# A nanobody interface on a VRR-NUC domain-containing protein

The site on this VRR-NUC domain-containing protein posed a problem of mixed chemistry. Its nonpolar side chains, Met62, Leu67, Phe73 and Val74, lay among charged ones such as Lys63, Glu66 and Lys71, beside the backbone of a short strand. A binder covering the nonpolar surface also had to accommodate the polar groups around it.

Target sequence: MLEKMIEQKLGEAVKAKRGMCLKQTGIKGIPDRMVLLHDGKIGFVEVKQKGKKPRVLQVFRMKQLELLGFKCFVLDDVEQIGGIIDAIQSS

Starting nanobody (VHH) sequence: EVQLVESGGGQVETGGSLRLSCQASGSTDDILSWAWFRQRPGKEREFVATIMLLTGRITYGSSVKGRFTISRDNAKSTVYLQMNSLKPEDTAVYYCYANLGGVKSWGQGTQVTVSS

Predicted complex (target, then binder):
Amino acid sequence: MLEKMIEQKLGEAVKAKRGMCLKQTGIKGIPDRMVLLHDGKIGFVEVKQKGKKPRVLQVFRMKQLELLGFKCFVLDDVEQIGGIIDAIQSS
Amino acid sequence: EVQLVESGGGQVETGGSLRLSCQASGSTDDILSWAWFRQRPGKEREFVATIMLLTGRITYGSSVKGRFTISRDNAKSTVYLQMNSLKPEDTAVYYCYANLGGVKSWGQGTQVTVSS
Repeated sequence: MLEKMIEQKLGEAVKAKRGMCLKQTGIKGIPDRMVLLHDGKIGFVEVKQKGKKPRVLQVFRMKQLELLGFKCFVLDDVEQIGGIIDAIQSS
Repeated sequence: EVQLVESGGGQVETGGSLRLSCQASGSTDDILSWAWFRQRPGKEREFVATIMLLTGRITYGSSVKGRFTISRDNAKSTVYLQMNSLKPEDTAVYYCYANLGGVKSWGQGTQVTVSS
């Protein structure tokens, strides 16, 4: 499945939970999506085509976000979407 | 690439306990966090627990909080899920997930069946 299709499915699932799925443009290597859910829950999602891994700079950025206390996920299969949203909501 | 192998599943009575293990092999240096997910019959895959490796921060799904414990052994590249006070609702295939695991981020799953 193409990366763009996985991003679209993520966005649809987040909207179904009345959340916001924002595209990130702040600094190079930051995860593609910031997921905002009710009760102030925030998580970051790097979307990849299945079988591909994040670039070195993306790994570094996710480590920075984790140290700040935010959850980061690599999403490469639509079957992961429900669990990732649930994990962000359970913060 | 990372390969994940779950073990420890099986059948247990309500109120019982099981311990799941997941061992990673290959290029494990890039793992940011470990997670357990499960898929109950007829349900979407849902979050169970996660541990962030850099901070040690742990989060549980609301349905398992207080009953399940995630832990890790970094030297063995292994994550564990201790499941106590099991209920029939915990019957599911449990999946290990290594965030940032490259080509294979999921294990094959291990069946847990909790009988009345």

Residues were numbered sequentially along each chain, without an antibody numbering scheme. All structures, and all judgments of whether binding rose, fell or held, were computed rather than measured. Each candidate was made by editing the reference, the best binder up to that point, and was compared with it.

## The loops facing the target's helix and strand

In the first candidate, Gly102 in the binder's CDR3 was changed to Leu. The glycine had only grazed the target's Lys52 and Lys53. The mutant was predicted to bind less avidly than the reference and was dropped. It could not be placed reliably on the target, so its contacts were unknown, but a greasy side chain may have been ill suited to such charged surroundings.

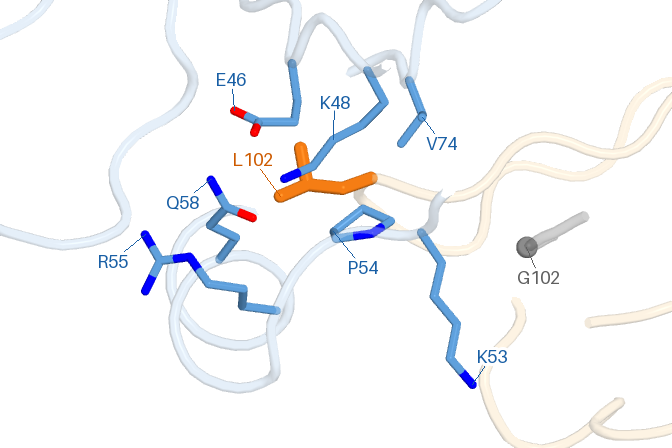
Gly102 to Leu is laid onto the earlier pose near the target's Lys53, Arg55 and Gln58, with the old residue gray, the new one orange and the target's residues blue. Each close-up shows one of several predicted models, with close polar atoms joined by dashes; the description keeps to bonds found in a majority of the models.

The next edit was Leu32 to Val in CDR1, where the leucine rested against Met62 and Lys63 on a target helix. Scoring suggested poorer binding, and leucine stayed. No dependable model of the complex emerged. Valine is shorter and branches closer to the backbone, so it may have failed to reach the methionine and the hydrocarbon stem of the lysine.

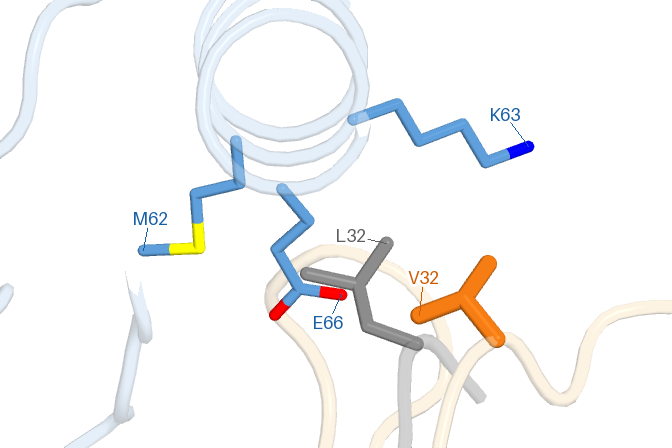
Leu32 to Val is shown with the target's Met62, Lys63 and Glu66.

Asn99 to Arg replaced a CDR3 residue that hydrogen-bonded to the backbone of the target's Cys72 and Val74 and touched Phe73. What this edit produced was weaker predicted binding, and it was discarded. The binding arrangement became uncertain. A short amide can pair with a strand edge at close range, which the long, charged arginine probably could not reproduce.

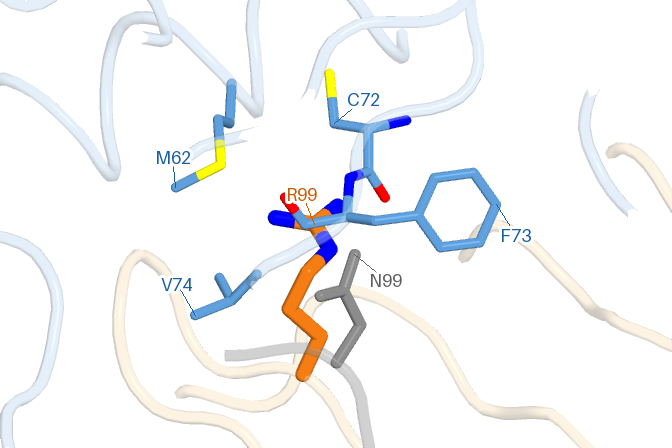
Asn99 to Arg is laid onto the earlier pose beside the target's Met62, Cys72, Phe73 and Val74.

One candidate combined Leu32 to Tyr with two CDR2 edits, Leu54 to Arg and Arg57 to Ile. On the target, Leu32 had covered Met62 and Lys63, Leu54 had touched Leu67, and Arg57 had hydrogen-bonded to the Gly69 backbone. With these edits, the binder appeared in the calculation to bind less tightly, and none was kept. Its placement was unreliable, and no single edit could be blamed. Together they disturbed nonpolar contacts and removed a hydrogen-bond donor.

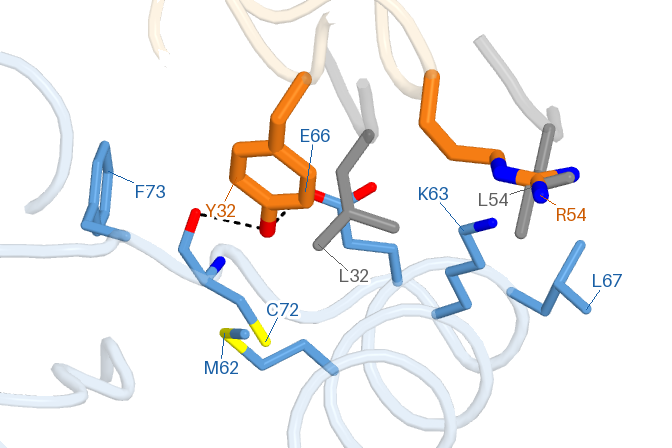
Leu32 to Tyr and Leu54 to Arg are shown with the target's Met62, Lys63, Glu66 and Leu67.

Leu32 to Arg altered the same CDR1 contact with the target's Met62 and Lys63, this time alone. The mutant was expected to bind less avidly, leaving the reference unchanged. Again there was no trustworthy bound structure. A positive charge beside the target's Lys63 may have been unfavorable, and together with the valine result this suggested that both shape and nonpolar character mattered here.

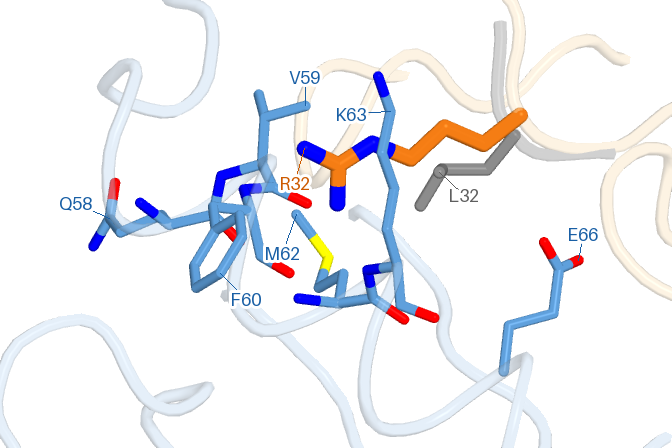
Leu32 to Arg is laid onto the earlier pose near the target's Val59, Met62, Lys63 and Glu66.

## The lysine-lined margins

Gly102 to Thr returned to the CDR3 glycine that brushed the target's Lys52 and Lys53. Scoring suggested essentially unchanged binding, so glycine was retained. The threonine made only a glancing contact with the target's Lys48. Elsewhere, the binder's Phe37 reached Ala87 and its Tyr97 reached Phe73, while its Met52 left Glu66. A small polar side chain seemed tolerable at this margin but added little.

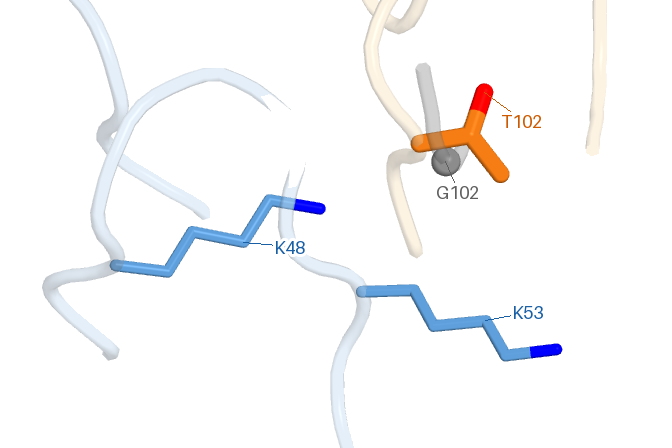
Gly102 to Thr is shown with the target's Lys48 and Lys53.

Thr59 to Glu edited a CDR2 residue that hydrogen-bonded to the target's Lys71 and lay against both that lysine and Ser90. The computed result was weaker binding, and the edit was dropped. Although glutamate could in principle pair with lysine, the model offered no reliable complex in which it did. The spot may have suited threonine's compact, neutral side chain better.

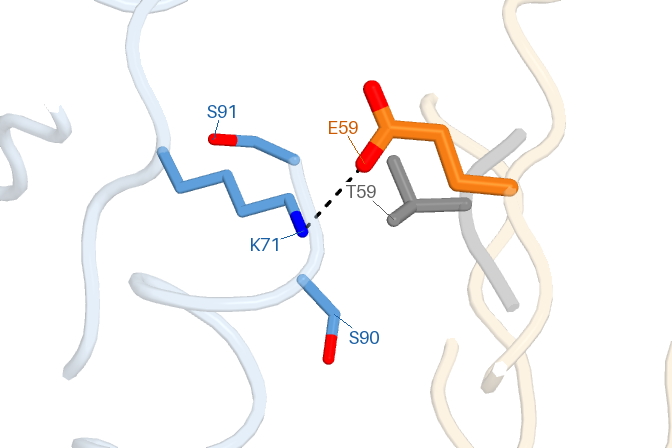
Thr59 to Glu is shown with the target's Lys71, Ser90 and Ser91.

## CDR2 and the end of CDR3

Thr55 to Ile and Arg57 to Lys in CDR2 were then combined with Val103 to Leu in CDR3. Thr55 had skimmed the target's Glu66, Arg57 had bonded to its Gly69 backbone, and Val103 had touched its Gly51. With these edits, the binder was predicted to bind more tightly, and it became the reference.

Ile55 now lay against the target's Leu67 and Leu103 against its Arg55, whereas Lys57 lacked the backbone bond and sat near the like charge of the target's Lys71. The binder's Phe37 and Tyr97 also met Phe73, and its Met52 met Gly69. Broader nonpolar contact plausibly outweighed the charge penalty, although the edits could not be credited separately.

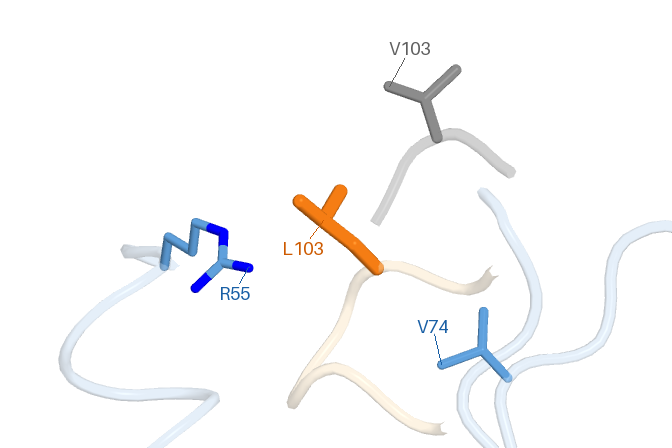
Val103 to Leu is shown with the target's Arg55 and Val74, the old binder being laid onto the new pose.

Met52 to Leu changed a CDR2 side chain that spanned the target's Glu66, Gly69 and Lys71. The mutant was expected to bind more avidly than the reference and replaced it. Of those contacts, leucine kept only Gly69, but the binder's Lys57 gained a hydrogen bond to that residue's backbone. The shorter, less flexible side chain may have let CDR2 settle better against this target loop.

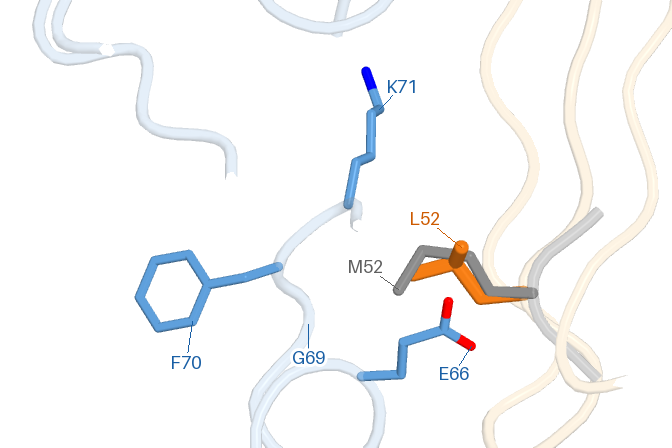
Met52 to Leu is shown with the target's Glu66, Gly69, Phe70 and Lys71.

Another candidate joined two reversions, Ile55 to Thr and Lys57 to Arg, with Lys104 to Ser in CDR3. Ile55 had touched the target's Leu67, and Lys57 had bonded to the Gly69 backbone. Lys104 had lain against the target's Val74 and Asp76, forming a salt bridge with the latter. Scoring suggested about the same binding, and the reference stood.

Thr55 and Arg57 preserved their predecessors' contacts, though the arginine approached the positive charge of the target's Lys71. Ser104 kept only Val74, and the binder's Thr50 lost its contact with Lys71. The edits could have been individually neutral or could have offset one another.

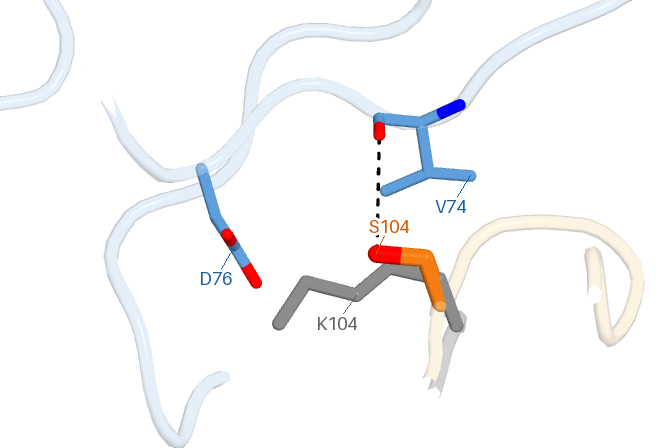
Lys104 to Ser, one of this candidate's edits, is shown with the target's Val74 and Asp76.

Lys104 to Ser was next made alone, replacing the lysine that touched the target's Val74 and paired with its Asp76. What it produced was tighter predicted binding, and it was carried forward. Serine kept the Val74 contact and gave up the salt bridge, so the contacts did not explain the gain. Exposed ion pairs often contribute little, and a small residue may have fitted more easily. The comparison also implied that the preceding pair of reversions had cancelled this benefit.

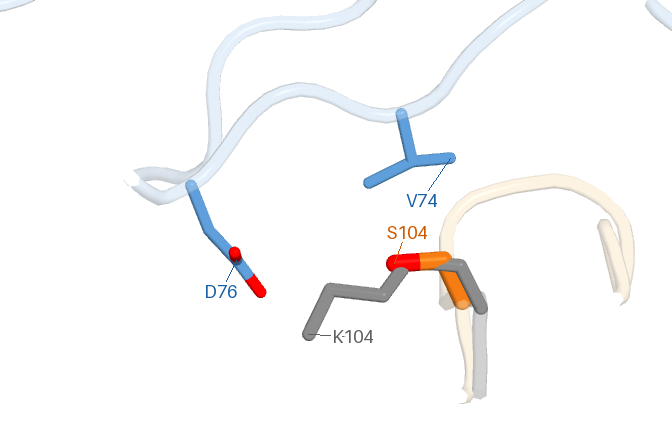
Lys104 to Ser is shown as a single edit beside the target's Val74 and Asp76.

## Small residues around the interface

Thr59 to Ile revisited the CDR2 threonine, which by then rested on the target's Lys71, Ser90 and Ser91. With isoleucine, the modelled binder appeared to bind less tightly, and threonine stayed. The new side chain touched the same residues, while the binder's Thr50 lost Lys71. Since glutamate had also fared poorly, this polar patch probably preferred a small, uncharged hydroxyl side chain.

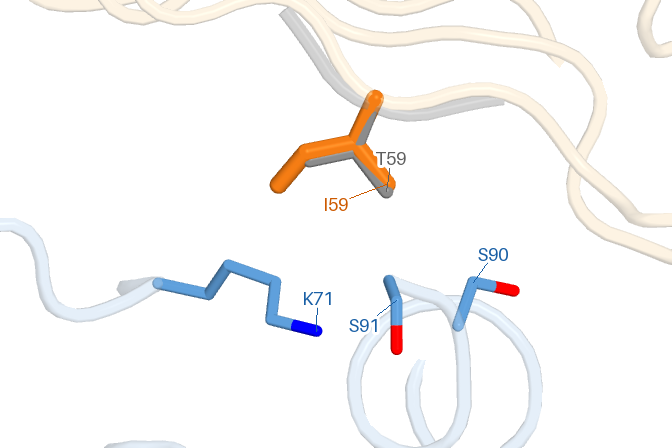
Thr59 to Ile is shown with the target's Lys71, Ser90 and Ser91.

Gly102 to Val edited the CDR3 glycine, now in marginal contact with the target's Gln58, Met62 and Val74. The mutant was predicted to bind less avidly and was not kept. This was despite valine's contacts with the target's Arg55 and Gln58 and a new hydrogen bond from the binder's Ser104 to the Val74 backbone. The similarly sized threonine had been tolerated in an earlier reference, so the likelier difficulty, as with leucine, was a purely nonpolar group among polar neighbors.

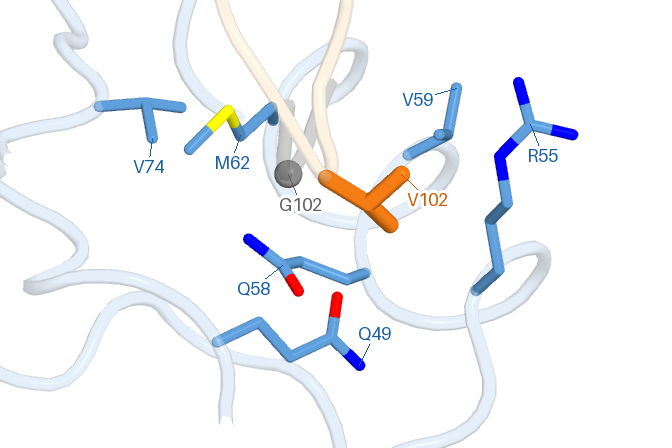
Gly102 to Val is shown with the target's Arg55, Gln58, Met62 and Val74.

Ser33 to Tyr replaced a CDR1 serine that hydrogen-bonded to the target's Glu66. Scoring suggested much poorer binding, and serine was retained. Tyrosine instead bonded to the target's Cys72 backbone and lay against Cys72 and Phe73. Meanwhile the binder's Leu32 lost Met62, its Phe37 lost Phe73 and its Leu52 lost Gly69. The large ring probably made room for itself by displacing its neighbors from the target.

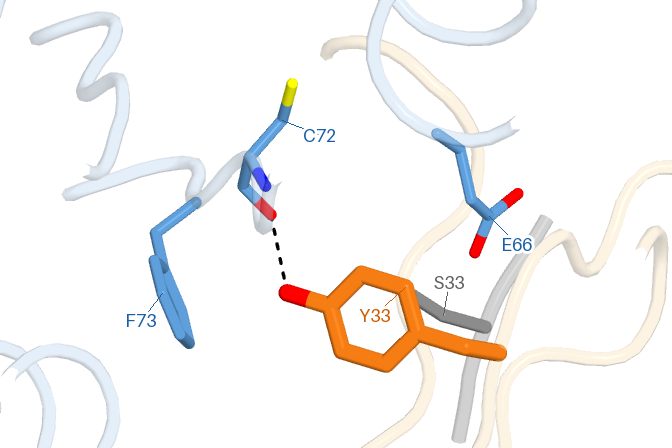
Ser33 to Tyr is shown with the target's Glu66, Cys72 and Phe73.

## Around the target's Lys63 and Leu67

Leu32 to Tyr was combined with Thr50 to Glu and Leu54 to Asn in CDR2. On the target, Leu32 had touched Met62 and Lys63, Thr50 had touched Lys71, and Leu54 had spanned Lys63 and Leu67. The computed result was far weaker binding, and all three edits were discarded.

Tyr32 kept only Lys63 and Asn54 only Leu67. Glu50 formed a salt bridge with the target's Lys71, to which the binder's Thr59 also hydrogen-bonded while losing Ser90. The binder's Phe37 and Leu52 lost Phe73 and Gly69, respectively. The new polar bonds apparently failed to repay the lost packing, though the cost of each edit was unresolved.

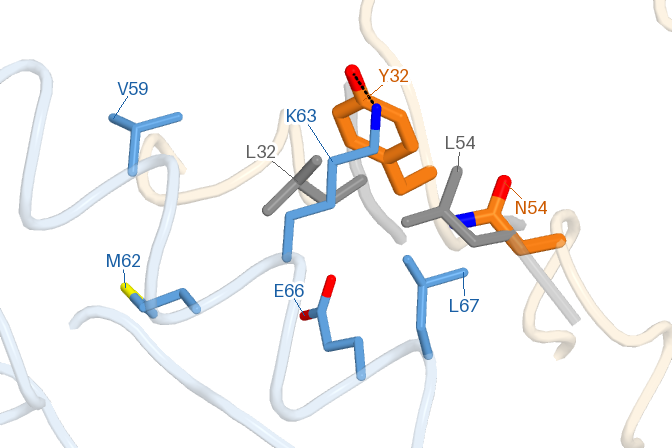
Leu32 to Tyr and Leu54 to Asn are shown with the target's Met62, Lys63, Glu66 and Leu67.

Ile55 to Gln changed the CDR2 residue resting on the target's Leu67. With glutamine, the binder was expected to bind about as tightly, so isoleucine remained. Glutamine touched both Leu67 and Gly69. The binder's Asn99 gained a hydrogen bond to Glu66, while its Thr50 lost Lys71. The position evidently did not demand a strictly nonpolar residue, perhaps because glutamine's methylene groups could cover the leucine.

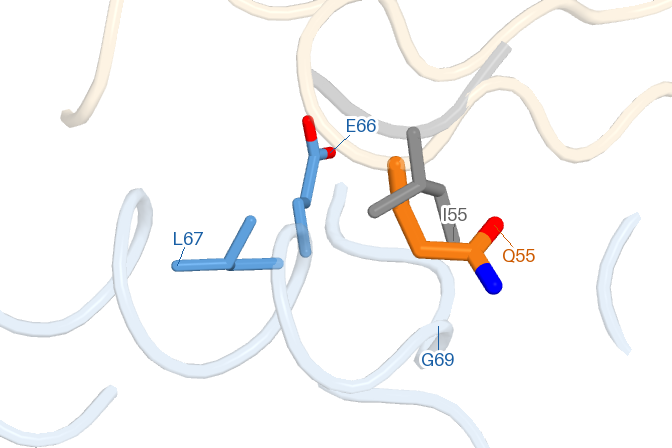
Ile55 to Gln is shown with the target's Glu66, Leu67 and Gly69.

## The complete interface

The best design carried Met52 to Leu, Thr55 to Ile, Arg57 to Lys, Val103 to Leu and Lys104 to Ser. It was predicted to bind far better than the starting nanobody, with a confidently modelled interface.

Final sequence: EVQLVESGGGQVETGGSLRLSCQASGSTDDILSWAWFRQRPGKEREFVATILLLIGKITYGSSVKGRFTISRDNAKSTVYLQMNSLKPEDTAVYYCYANLGGLSSWGQGTQVTVSS

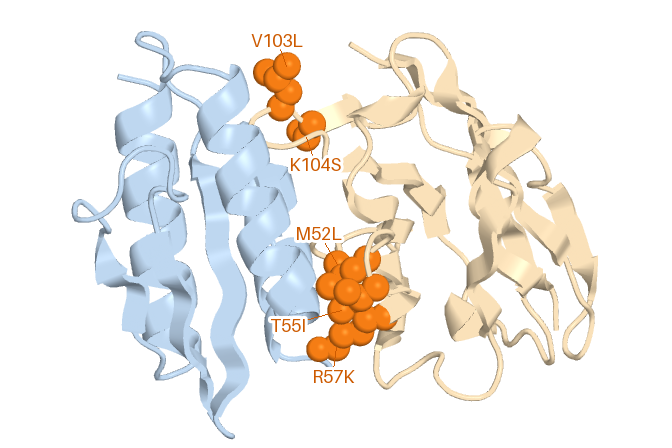
The final complex is shown with the target pale blue, the binder pale orange and the side chains that differ from the start as orange spheres.

Some contacts in this model came from positions that were never edited. In the binder's framework, Phe37 met the target's Phe73 and Gly83, Phe47 covered Asp86, Ala87 and Ser90, and Trp106 touched Gln80. The binder's Tyr97 bonded to the Val74 backbone, and its Arg45 and Asp30 formed salt bridges with the target's Glu79 and Arg55, respectively.

The predictions favored aliphatic side chains against the target's helix, most clearly the binder's Leu32 on Met62 and Lys63. Leu54, Ile55 and Leu103 fitted this pattern, although their individual benefits were not isolated and glutamine served about equally at position 55. Beside the target's Gly69, the models preferred leucine to methionine at binder position 52, with Lys57 bonding to the backbone. They favored compact polar residues elsewhere on the binder: Ser33 for the target's Glu66, Asn99 for its strand backbone, Thr59 for its Lys71 and terminal serines, and Ser104 beside its Val74. They argued against bulk at binder position 33, a long charged residue at 99, nonpolar side chains at 59 or 102, and salt bridges bought at the expense of a close fit.